Designing a nanobody against a PadR-like transcriptional regulator

The target is a PadR-like family transcriptional regulator from Natronobacterium texcoconense.

Target sequence: MNGGRKSMNTDSRVRTLALAILEALDRFGTLSGRVLHARVEETIPEIHPSEYAEALQRVRTLELVEEIDAGYAWLYSLTNTGVVVLEKHRSDNDLGLC

Starting nanobody, numbered sequentially along the chain: QVQLVESGGALVQPGGSLRLSCAASGFTLDLSLMRWYRQAPGKEREWVAGMLTLISSGSYEDSVKGRFTISRDDARNTVYLQMNSLKPEDTAVYYCNVKARGEYWGQGTQVTVSS

Computed backbone of the complex, before any changes:
């Protein structure tokens, strides 16, 4: 009805989900995809599957998160770059810079 | 379809300024790594500046620190490189590079600094 504007910032949702992914991996360490998704859901309600998939793809492409083949499942972990970026983001956010 | 289109390259005298633009289409820049590279004739392409949108500050190759500034305008979906105090050695084709869902390159824009 409201002509569903994608300019309601689909990438803002993706950015928010990406930050939640980084925060979850920082707090809980290496997680399977299912557990990671569940942890993000604890902080962000009503996750759209396509936006979550995009957020995960972006943090992987940006090399902030690595995907590990454990054989039985894909696992996800922060890279060293991911840890540094998250810390800098928190500092910027505390100062009102982002 | 993702595209990056650079503009703003020109001939300028030493000490002058230029602003390069890189207009992105097919995605928004809100969560991306934005970079500028340059390639002078007969030289390898080199990294000039970068900015990850999660962090407020940019990073710069030593020879351009204090003279160049990378920035973005999310409303225009555009990356900028402000170049001040230009020197002849800044003469090059400048390329925009963005990592988001994948890695994308623009076609380049020529900057020439000479008397």
């Amino acid at each position: 009805m409201n002509g569903g504007r994608k300019s309601m910032n689909t990438d803002s949702r993706v950015r928010t989900l990406a930050l939640a992914i980084l925060e979850a991996l920082d707090r809980f360490g290496t997680l399977s995809g299912r557990v990671l998704h569940a942890r993000v859901e604890e902080t962000i309600p009503e996750i759209h599957p396509s936006e979550y998939a995009e957020a995960l793809q972006r943090v992987r492409t940006l090399e902030l998160v690595e995907e590990i083949d454990a054989g039985y499942a894909w696992l996800y972990s922060l890279t060293n770059t991911g840890v540094v970026v998250l810390e800098k983001h928190r500092s910027d956010n505390d100062l009102g810079l982002c | 379809q993702v595209q990056l289109v650079e503009s703003g390259g020109a001939l300028v005298q030493p000490g002058g300024s230029l602003r390069l633009s890189c207009a992105a289409s097919g995605f928004t820049l809100d969560l991306s790594l934005m970079r500028w590279y340059r390639q002078a004739p007969g030289k390898e392409r080199e990294w000039v500046a970068g900015m990850l949108t999660l962090i407020s500050s940019g990073s710069y190759e030593d020879s351009v620190k204090g003279r160049f500034t990378i920035s973005r305008d999310d409303a225009r979906n555009t990356v900028y490189l402000q170049m001040n105090s230009l020197k002849p050695e800044d003469t090059a084709v400048y390329y925009c590079n963005v990592k988001a869902r994948g890695e994308y390159w623009g076609q380049g824009t020529q900057v020439t600094v000479s008397s």

All structures and effects described here come from computation, with no experimental measurement.

Problem: What do L31H in CDR1 and A100G in CDR3 do to the starting nanobody?

Solution: The mutant is a far poorer predicted binder, with no reliable pose. In the parent sequence, Leu31 packs against the target's Arg58 and Leu62 and hydrogen-bonds to Arg58 through its backbone, while Ala100 only grazes Arg58 and Thr61. A polar ring at 31 or a floppier CDR3 could be responsible.

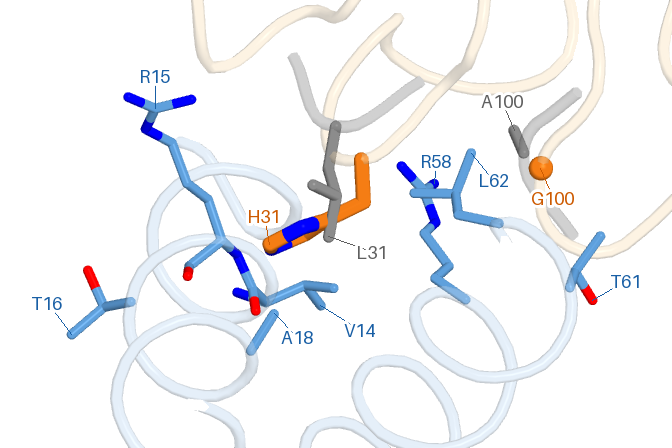
L31H and A100G on the parent pose near target Arg58, Thr61 and Leu62, with old side chains gray, new ones orange and target residues blue. These views use one predicted model apiece and draw its polar contacts as dashes; the text goes by what most predictions agree on, which may be fewer bonds.

Problem: How does D30K combined with K99Q fare?

Solution: This is a much poorer predicted binder and cannot be placed with confidence. The parent's Asp30 rests against target Asp11, and its Lys99 forms a salt bridge with Glu63, packs on Thr61 and hydrogen-bonds to that residue's backbone. Both substitutions alter charge, and their effects cannot be separated.

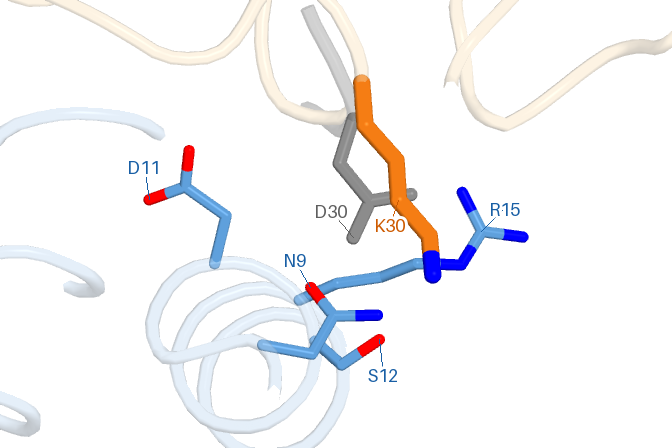
D30K on the parent pose near target Asp11 and Arg15.

Problem: What happens with K99S and R101L, both in CDR3?

Solution: The mutant is a better predicted binder and becomes the parent sequence. Ser99 gives up lysine's contacts and just brushes target Leu62. Leu101 loses arginine's salt bridge with target Glu54, but still packs there and keeps the backbone hydrogen bond to Thr61. It also adds packing and a backbone hydrogen bond with Gln57. A closer fit may outweigh the lost charge pairs, though neither substitution can take sole credit.

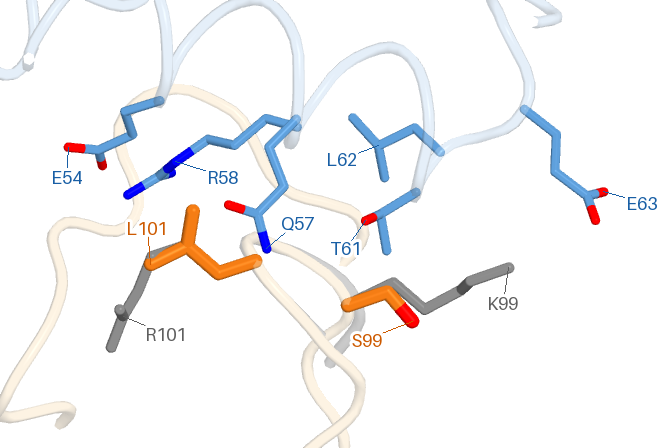
K99S and R101L beside target Glu54, Gln57, Thr61 and Glu63.

Problem: What is the effect of L54Q in CDR2?

Solution: It gives a far poorer predicted binder with no dependable pose. The nanobody's Leu54 packs against target Arg15, Leu19 and Val85, and its backbone hydrogen-bonds to His89. Glutamine probably puts a polar amide in a largely greasy site.

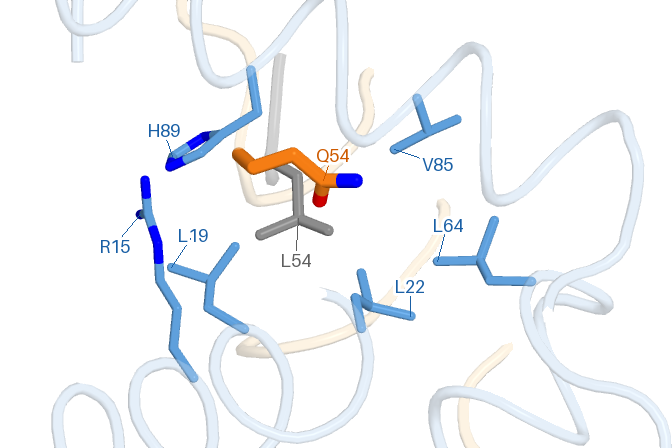
L54Q on the parent pose near target Arg15, Leu19, Val85 and His89.

Problem: How does A100D change things?

Solution: The mutant is a much poorer predicted binder, and its placement is uncertain. Ala100 hardly touches target Gln57, Arg58 and Thr61, so lost contacts explain little. A larger, charged side chain may crowd the interface or disturb CDR3.

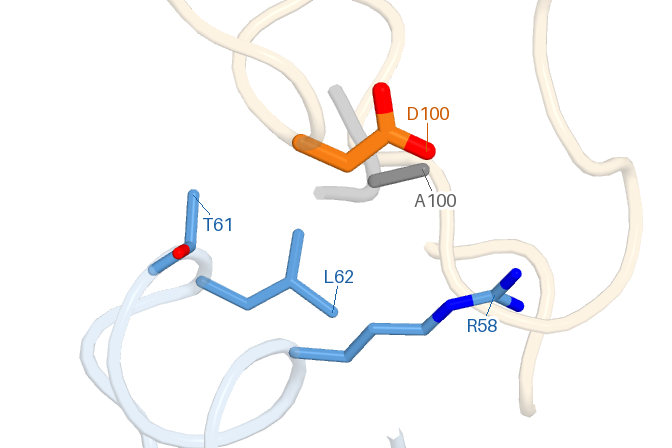
A100D beside target Arg58, Thr61 and Leu62.

Problem: What does L52F do in CDR2?

Solution: This mutant is a better predicted binder and takes over as the parent sequence. Leu52 packs on target Leu62 and Val85, whereas Phe52 packs on Leu64, Thr81 and Val85, suggesting that the ring covers more of this mostly nonpolar patch. Elsewhere, the nanobody's Ile55 gains packing on His89 and its Arg72 no longer sits close to the like-charged target Arg15, although Thr28 loses a backbone hydrogen bond to Arg58.

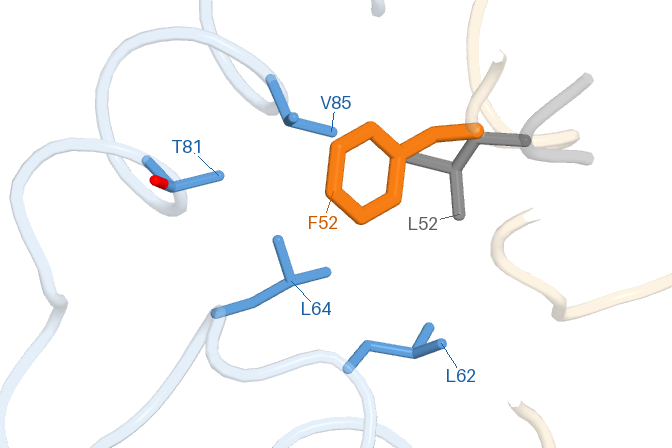
L52F among target Leu62, Leu64, Thr81 and Val85.

Problem: What follows from L101R, which restores the original residue?

Solution: The result is a poorer predicted binder, so Leu101 stays. Arginine regains the salt bridge with target Glu54 but loses leucine's packing on Gln57 and Arg58 and its backbone hydrogen bonds to Gln57 and Thr61. Those contacts appear to be worth more than the charge pair.

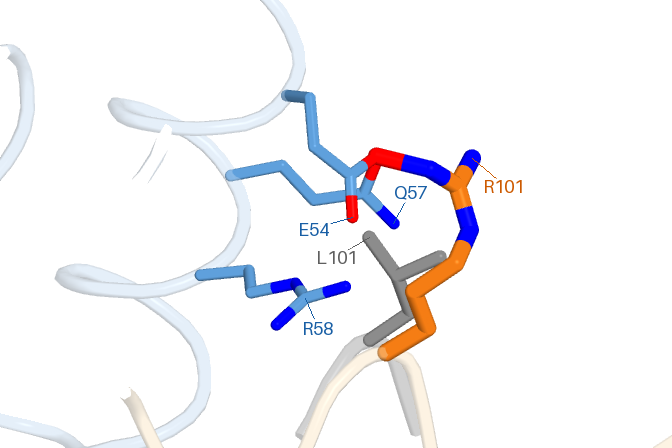
L101R beside target Glu54, Gln57 and Arg58.

Problem: How does the nanobody respond to I55F?

Solution: It becomes a far poorer predicted binder, without a trustworthy pose. Ile55 lies against Val85, Lys88 and His89 on a target helix. Phenylalanine is also hydrophobic, so the likely difficulty is the size or shape of its ring.

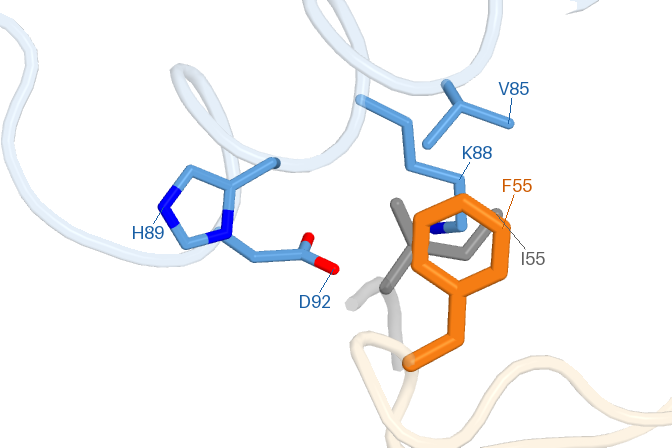
I55F beside target Val85, Lys88 and His89.

Problem: And what about I55L?

Solution: This is a better predicted binder, and it is carried forward as the parent sequence. Leu55 packs on the same target residues, Val85, Lys88 and His89, so the local contacts do not explain the gain. The different branching may let the whole nanobody settle differently. Its Phe52 gains packing on target Leu62, and Thr28 trades a hydrogen bond to Asp11 for backbone and side-chain bonds to Arg58. Meanwhile, Asp30 stops packing on Arg15, and Leu31 on Leu62.

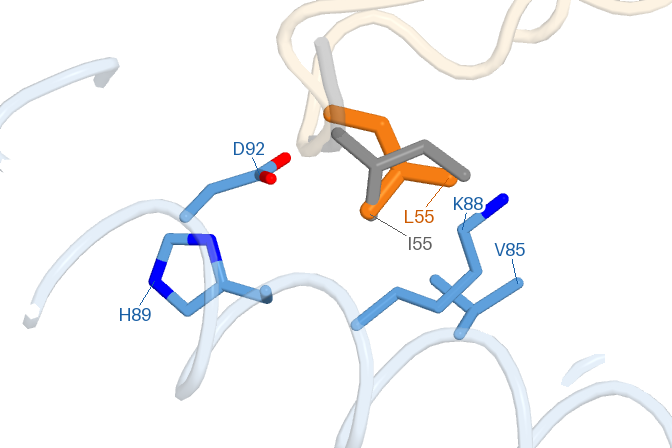
I55L beside target Val85, Lys88 and His89.

Problem: What comes of pairing S56P with S99N?

Solution: The pair makes a much poorer predicted binder with no reliable pose. Ser56 hydrogen-bonds to target Asp92 through both backbone and side chain and packs on Leu97, while Ser99 only skims Thr61 and Leu62. Proline has neither a backbone NH nor a hydroxyl, making it the likelier cause, but Asn99 may contribute.

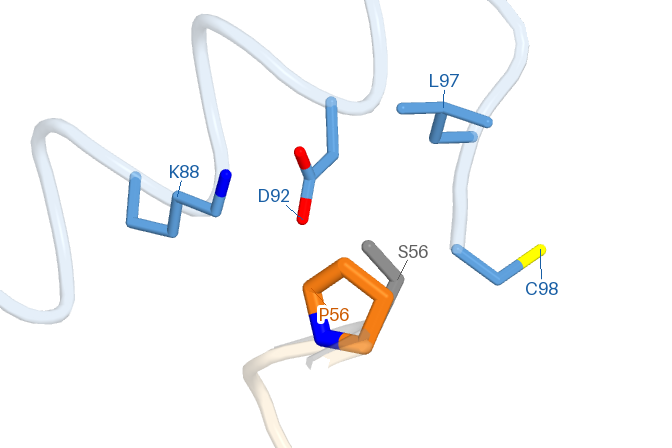
S56P near target Asp92 and Leu97.

Problem: What does L54M do?

Solution: The mutant is a far poorer predicted binder. Met54 keeps the packing on target Leu19 and Val85 and the backbone hydrogen bond to His89, but loses leucine's packing on Arg15. CDR1 contacts shift too: Asp30 moves its salt bridge from Arg58 to Arg15 and gains a backbone hydrogen bond to Arg58, while Thr28 loses a hydrogen bond to Arg58 and packs on Asp11. These changes only partly explain so large a drop, but suggest that leucine's branched shape matters.

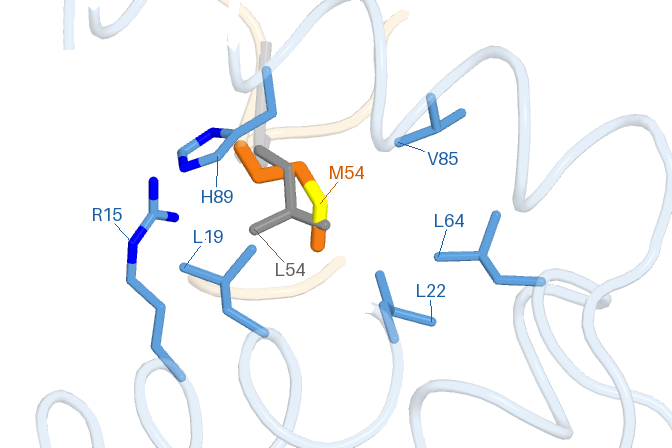
L54M among target Arg15, Leu19, Val85 and His89.

Problem: How do L31E and S99F perform together?

Solution: They yield a much poorer predicted binder whose pose is unresolved. Leu31 now packs on target Val14, Ala18 and Arg58, with a backbone hydrogen bond to Arg58, and Ser99 makes only glancing contact. Burying a glutamate could be costly even beside an arginine, and the bulky Phe99 could also interfere.

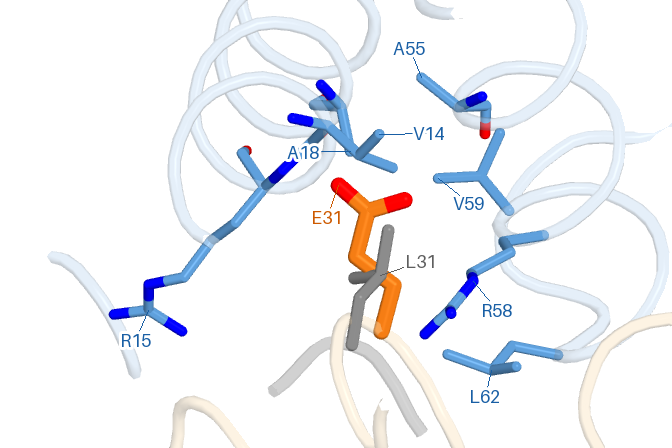
L31E on the parent pose near target Val14, Ala18 and Arg58.

Problem: What is the outcome of S56D?

Solution: It is a far poorer predicted binder. Asp56 keeps the backbone hydrogen bond to target Asp92, but loses serine's side-chain bond to it and the packing on Leu97. Two negative charges now sit close together and probably repel.

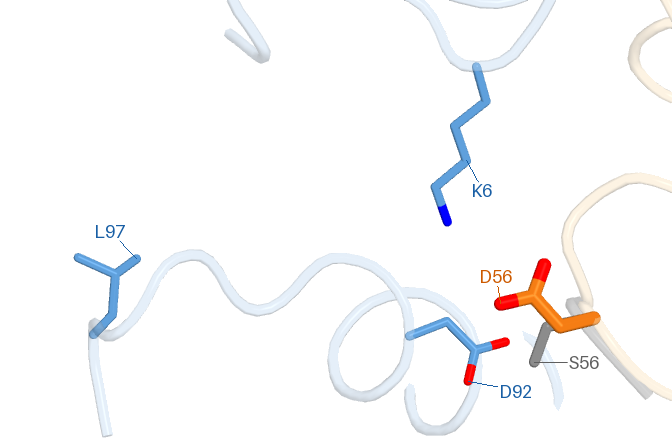
S56D beside target Asp92 and Leu97.

Problem: What does L101R do now that the parent sequence carries Leu55?

Solution: Here the mutant is a much poorer predicted binder, with no convincing pose. The parent's Leu101 packs on target Glu54 and Gln57 and makes backbone hydrogen bonds to Gln57 and Thr61. Arginine presumably disrupts this fit again, though the contacts do not show why the penalty is larger.

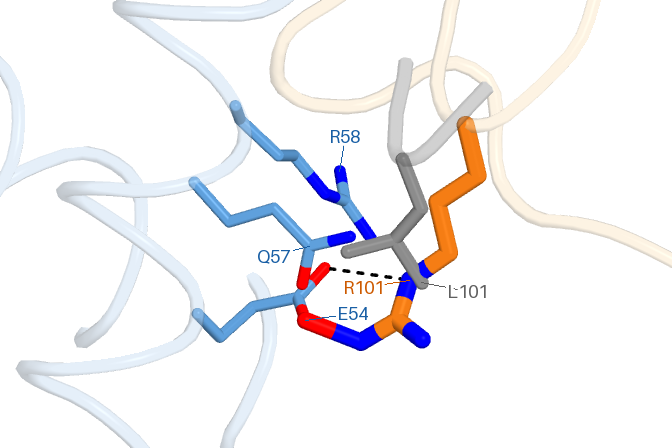
L101R beside target Glu54, Gln57 and Arg58.

Problem: How does D30R fare?

Solution: A far poorer predicted binder results, and it cannot be positioned reliably. Asp30 forms a salt bridge with target Arg58 in the parent sequence. Reversing the charge removes that pairing and probably adds repulsion from an arginine-rich surface.

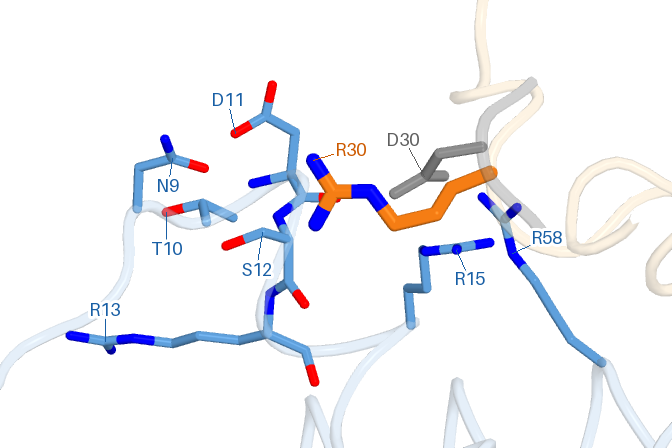
D30R on the parent pose near target Arg13, Arg15 and Arg58.

Problem: What happens when L54Y is combined with G102L?

Solution: The combination is a much poorer predicted binder with no settled pose. Tyrosine may be too large for Leu54's place against target Arg15, Leu19 and Val85. Gly102 scarcely contacts target Thr61, but a leucine there could restrict CDR3, so the blame cannot be assigned.

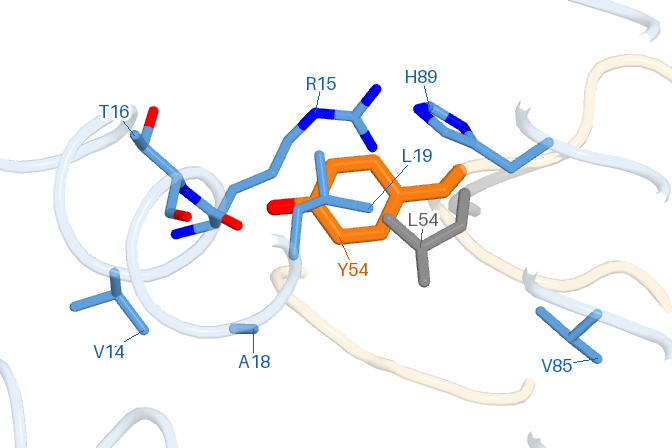
L54Y on the parent pose near target Arg15, Leu19 and Val85.

Problem: What effect does S32D have in CDR1?

Solution: This mutant is a far poorer predicted binder and lacks a credible pose. Ser32 makes only marginal contact with target Arg58 and Leu62, which leaves the cause unclear. Aspartate may be hard to accommodate beside Leu62, despite the nearby positive charge.

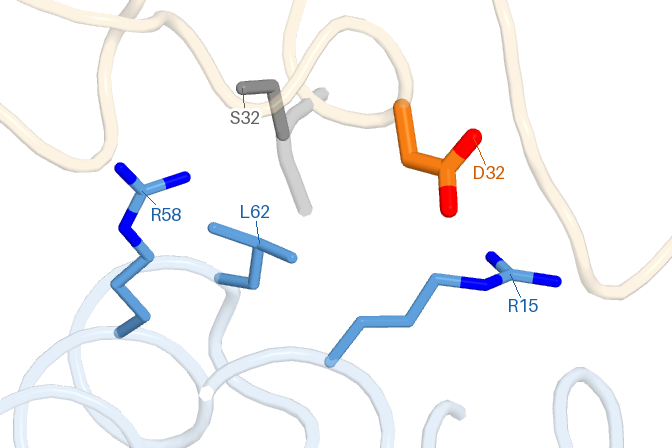
S32D on the parent pose near target Arg15, Arg58 and Leu62.

Problem: What do F52Y and L54W do together?

Solution: They make a much poorer predicted binder that cannot be confidently placed. Phe52 packs on target Leu62, Leu64, Thr81 and Val85, and Leu54 on Arg15, Leu19 and Val85. Either the added hydroxyl or the large indole could upset this shared patch.

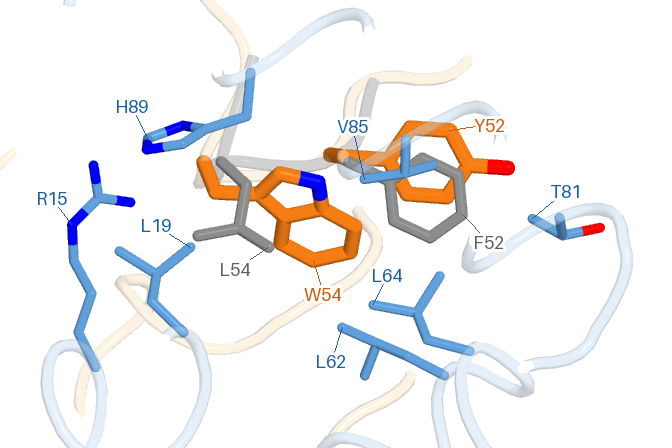
F52Y and L54W on the parent pose near target Leu19, Leu62, Leu64 and Val85.

Problem: How does L54E turn out?

Solution: The mutant is a far poorer predicted binder, with no dependable pose. Glutamate might pair with target Arg15, but it would also put a charge where leucine packs on Leu19 and Val85. Like the other substitutions here, it suggests that the site needs both nonpolar character and a particular shape.

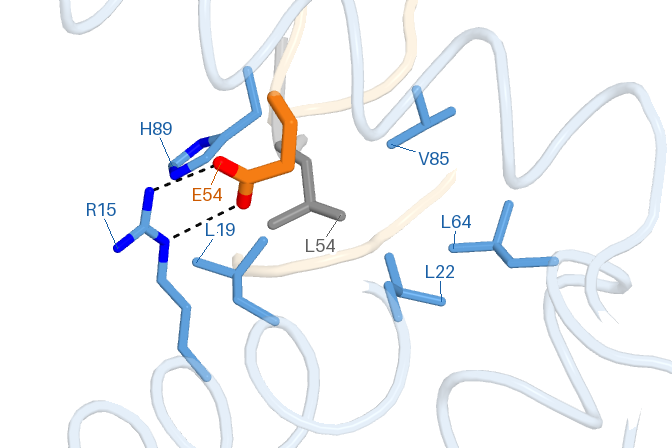
L54E among target Arg15, Leu19, Val85 and His89.

The best design overall carries L52F, I55L, K99S and R101L. It is a far better predicted binder than the starting nanobody, and its interface is modelled with confidence.

Final sequence: QVQLVESGGALVQPGGSLRLSCAASGFTLDLSLMRWYRQAPGKEREWVAGMFTLLSSGSYEDSVKGRFTISRDDARNTVYLQMNSLKPEDTAVYYCNVSALGEYWGQGTQVTVSS

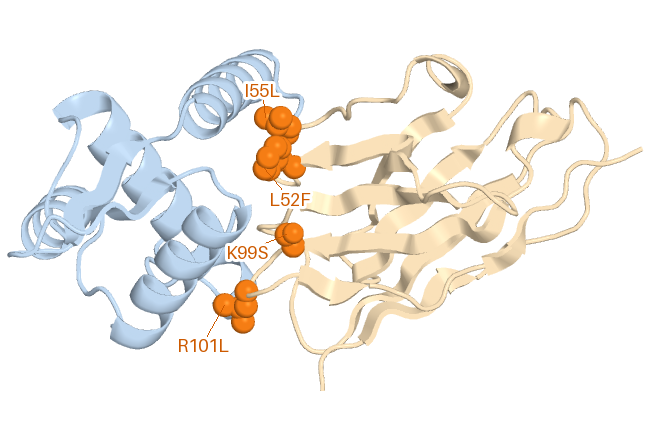
The final complex, with the target pale blue, the nanobody pale orange and the side chains that differ from the start as orange spheres.

Against this target, the predictions favor a closely fitted hydrophobic CDR2 around the target's Val85. That means phenylalanine at 52 against Leu62, Leu64 and Thr81, leucine at 54 against Arg15 and Leu19, and leucine at 55 against Lys88 and His89. Beside them, a small neutral serine at 56 suits the target's Asp92.

In CDR1, they favor keeping Thr28 and the acidic Asp30 to engage target Arg58, with Leu31 packed on Val14 and Ala18. In CDR3, they prefer leucine at 101, lying along target Glu54 and Gln57, to a salt-bridging arginine. Ser99 accompanies it, though its own contribution is untested.

The predictions argue against a positive charge at 30, aspartate at 32, 56 or 100, phenylalanine at 55, and polar or charged residues at 54, where even methionine falls well short of leucine. On this surface, shape and packing appear to count for more than extra opportunities to pair charges.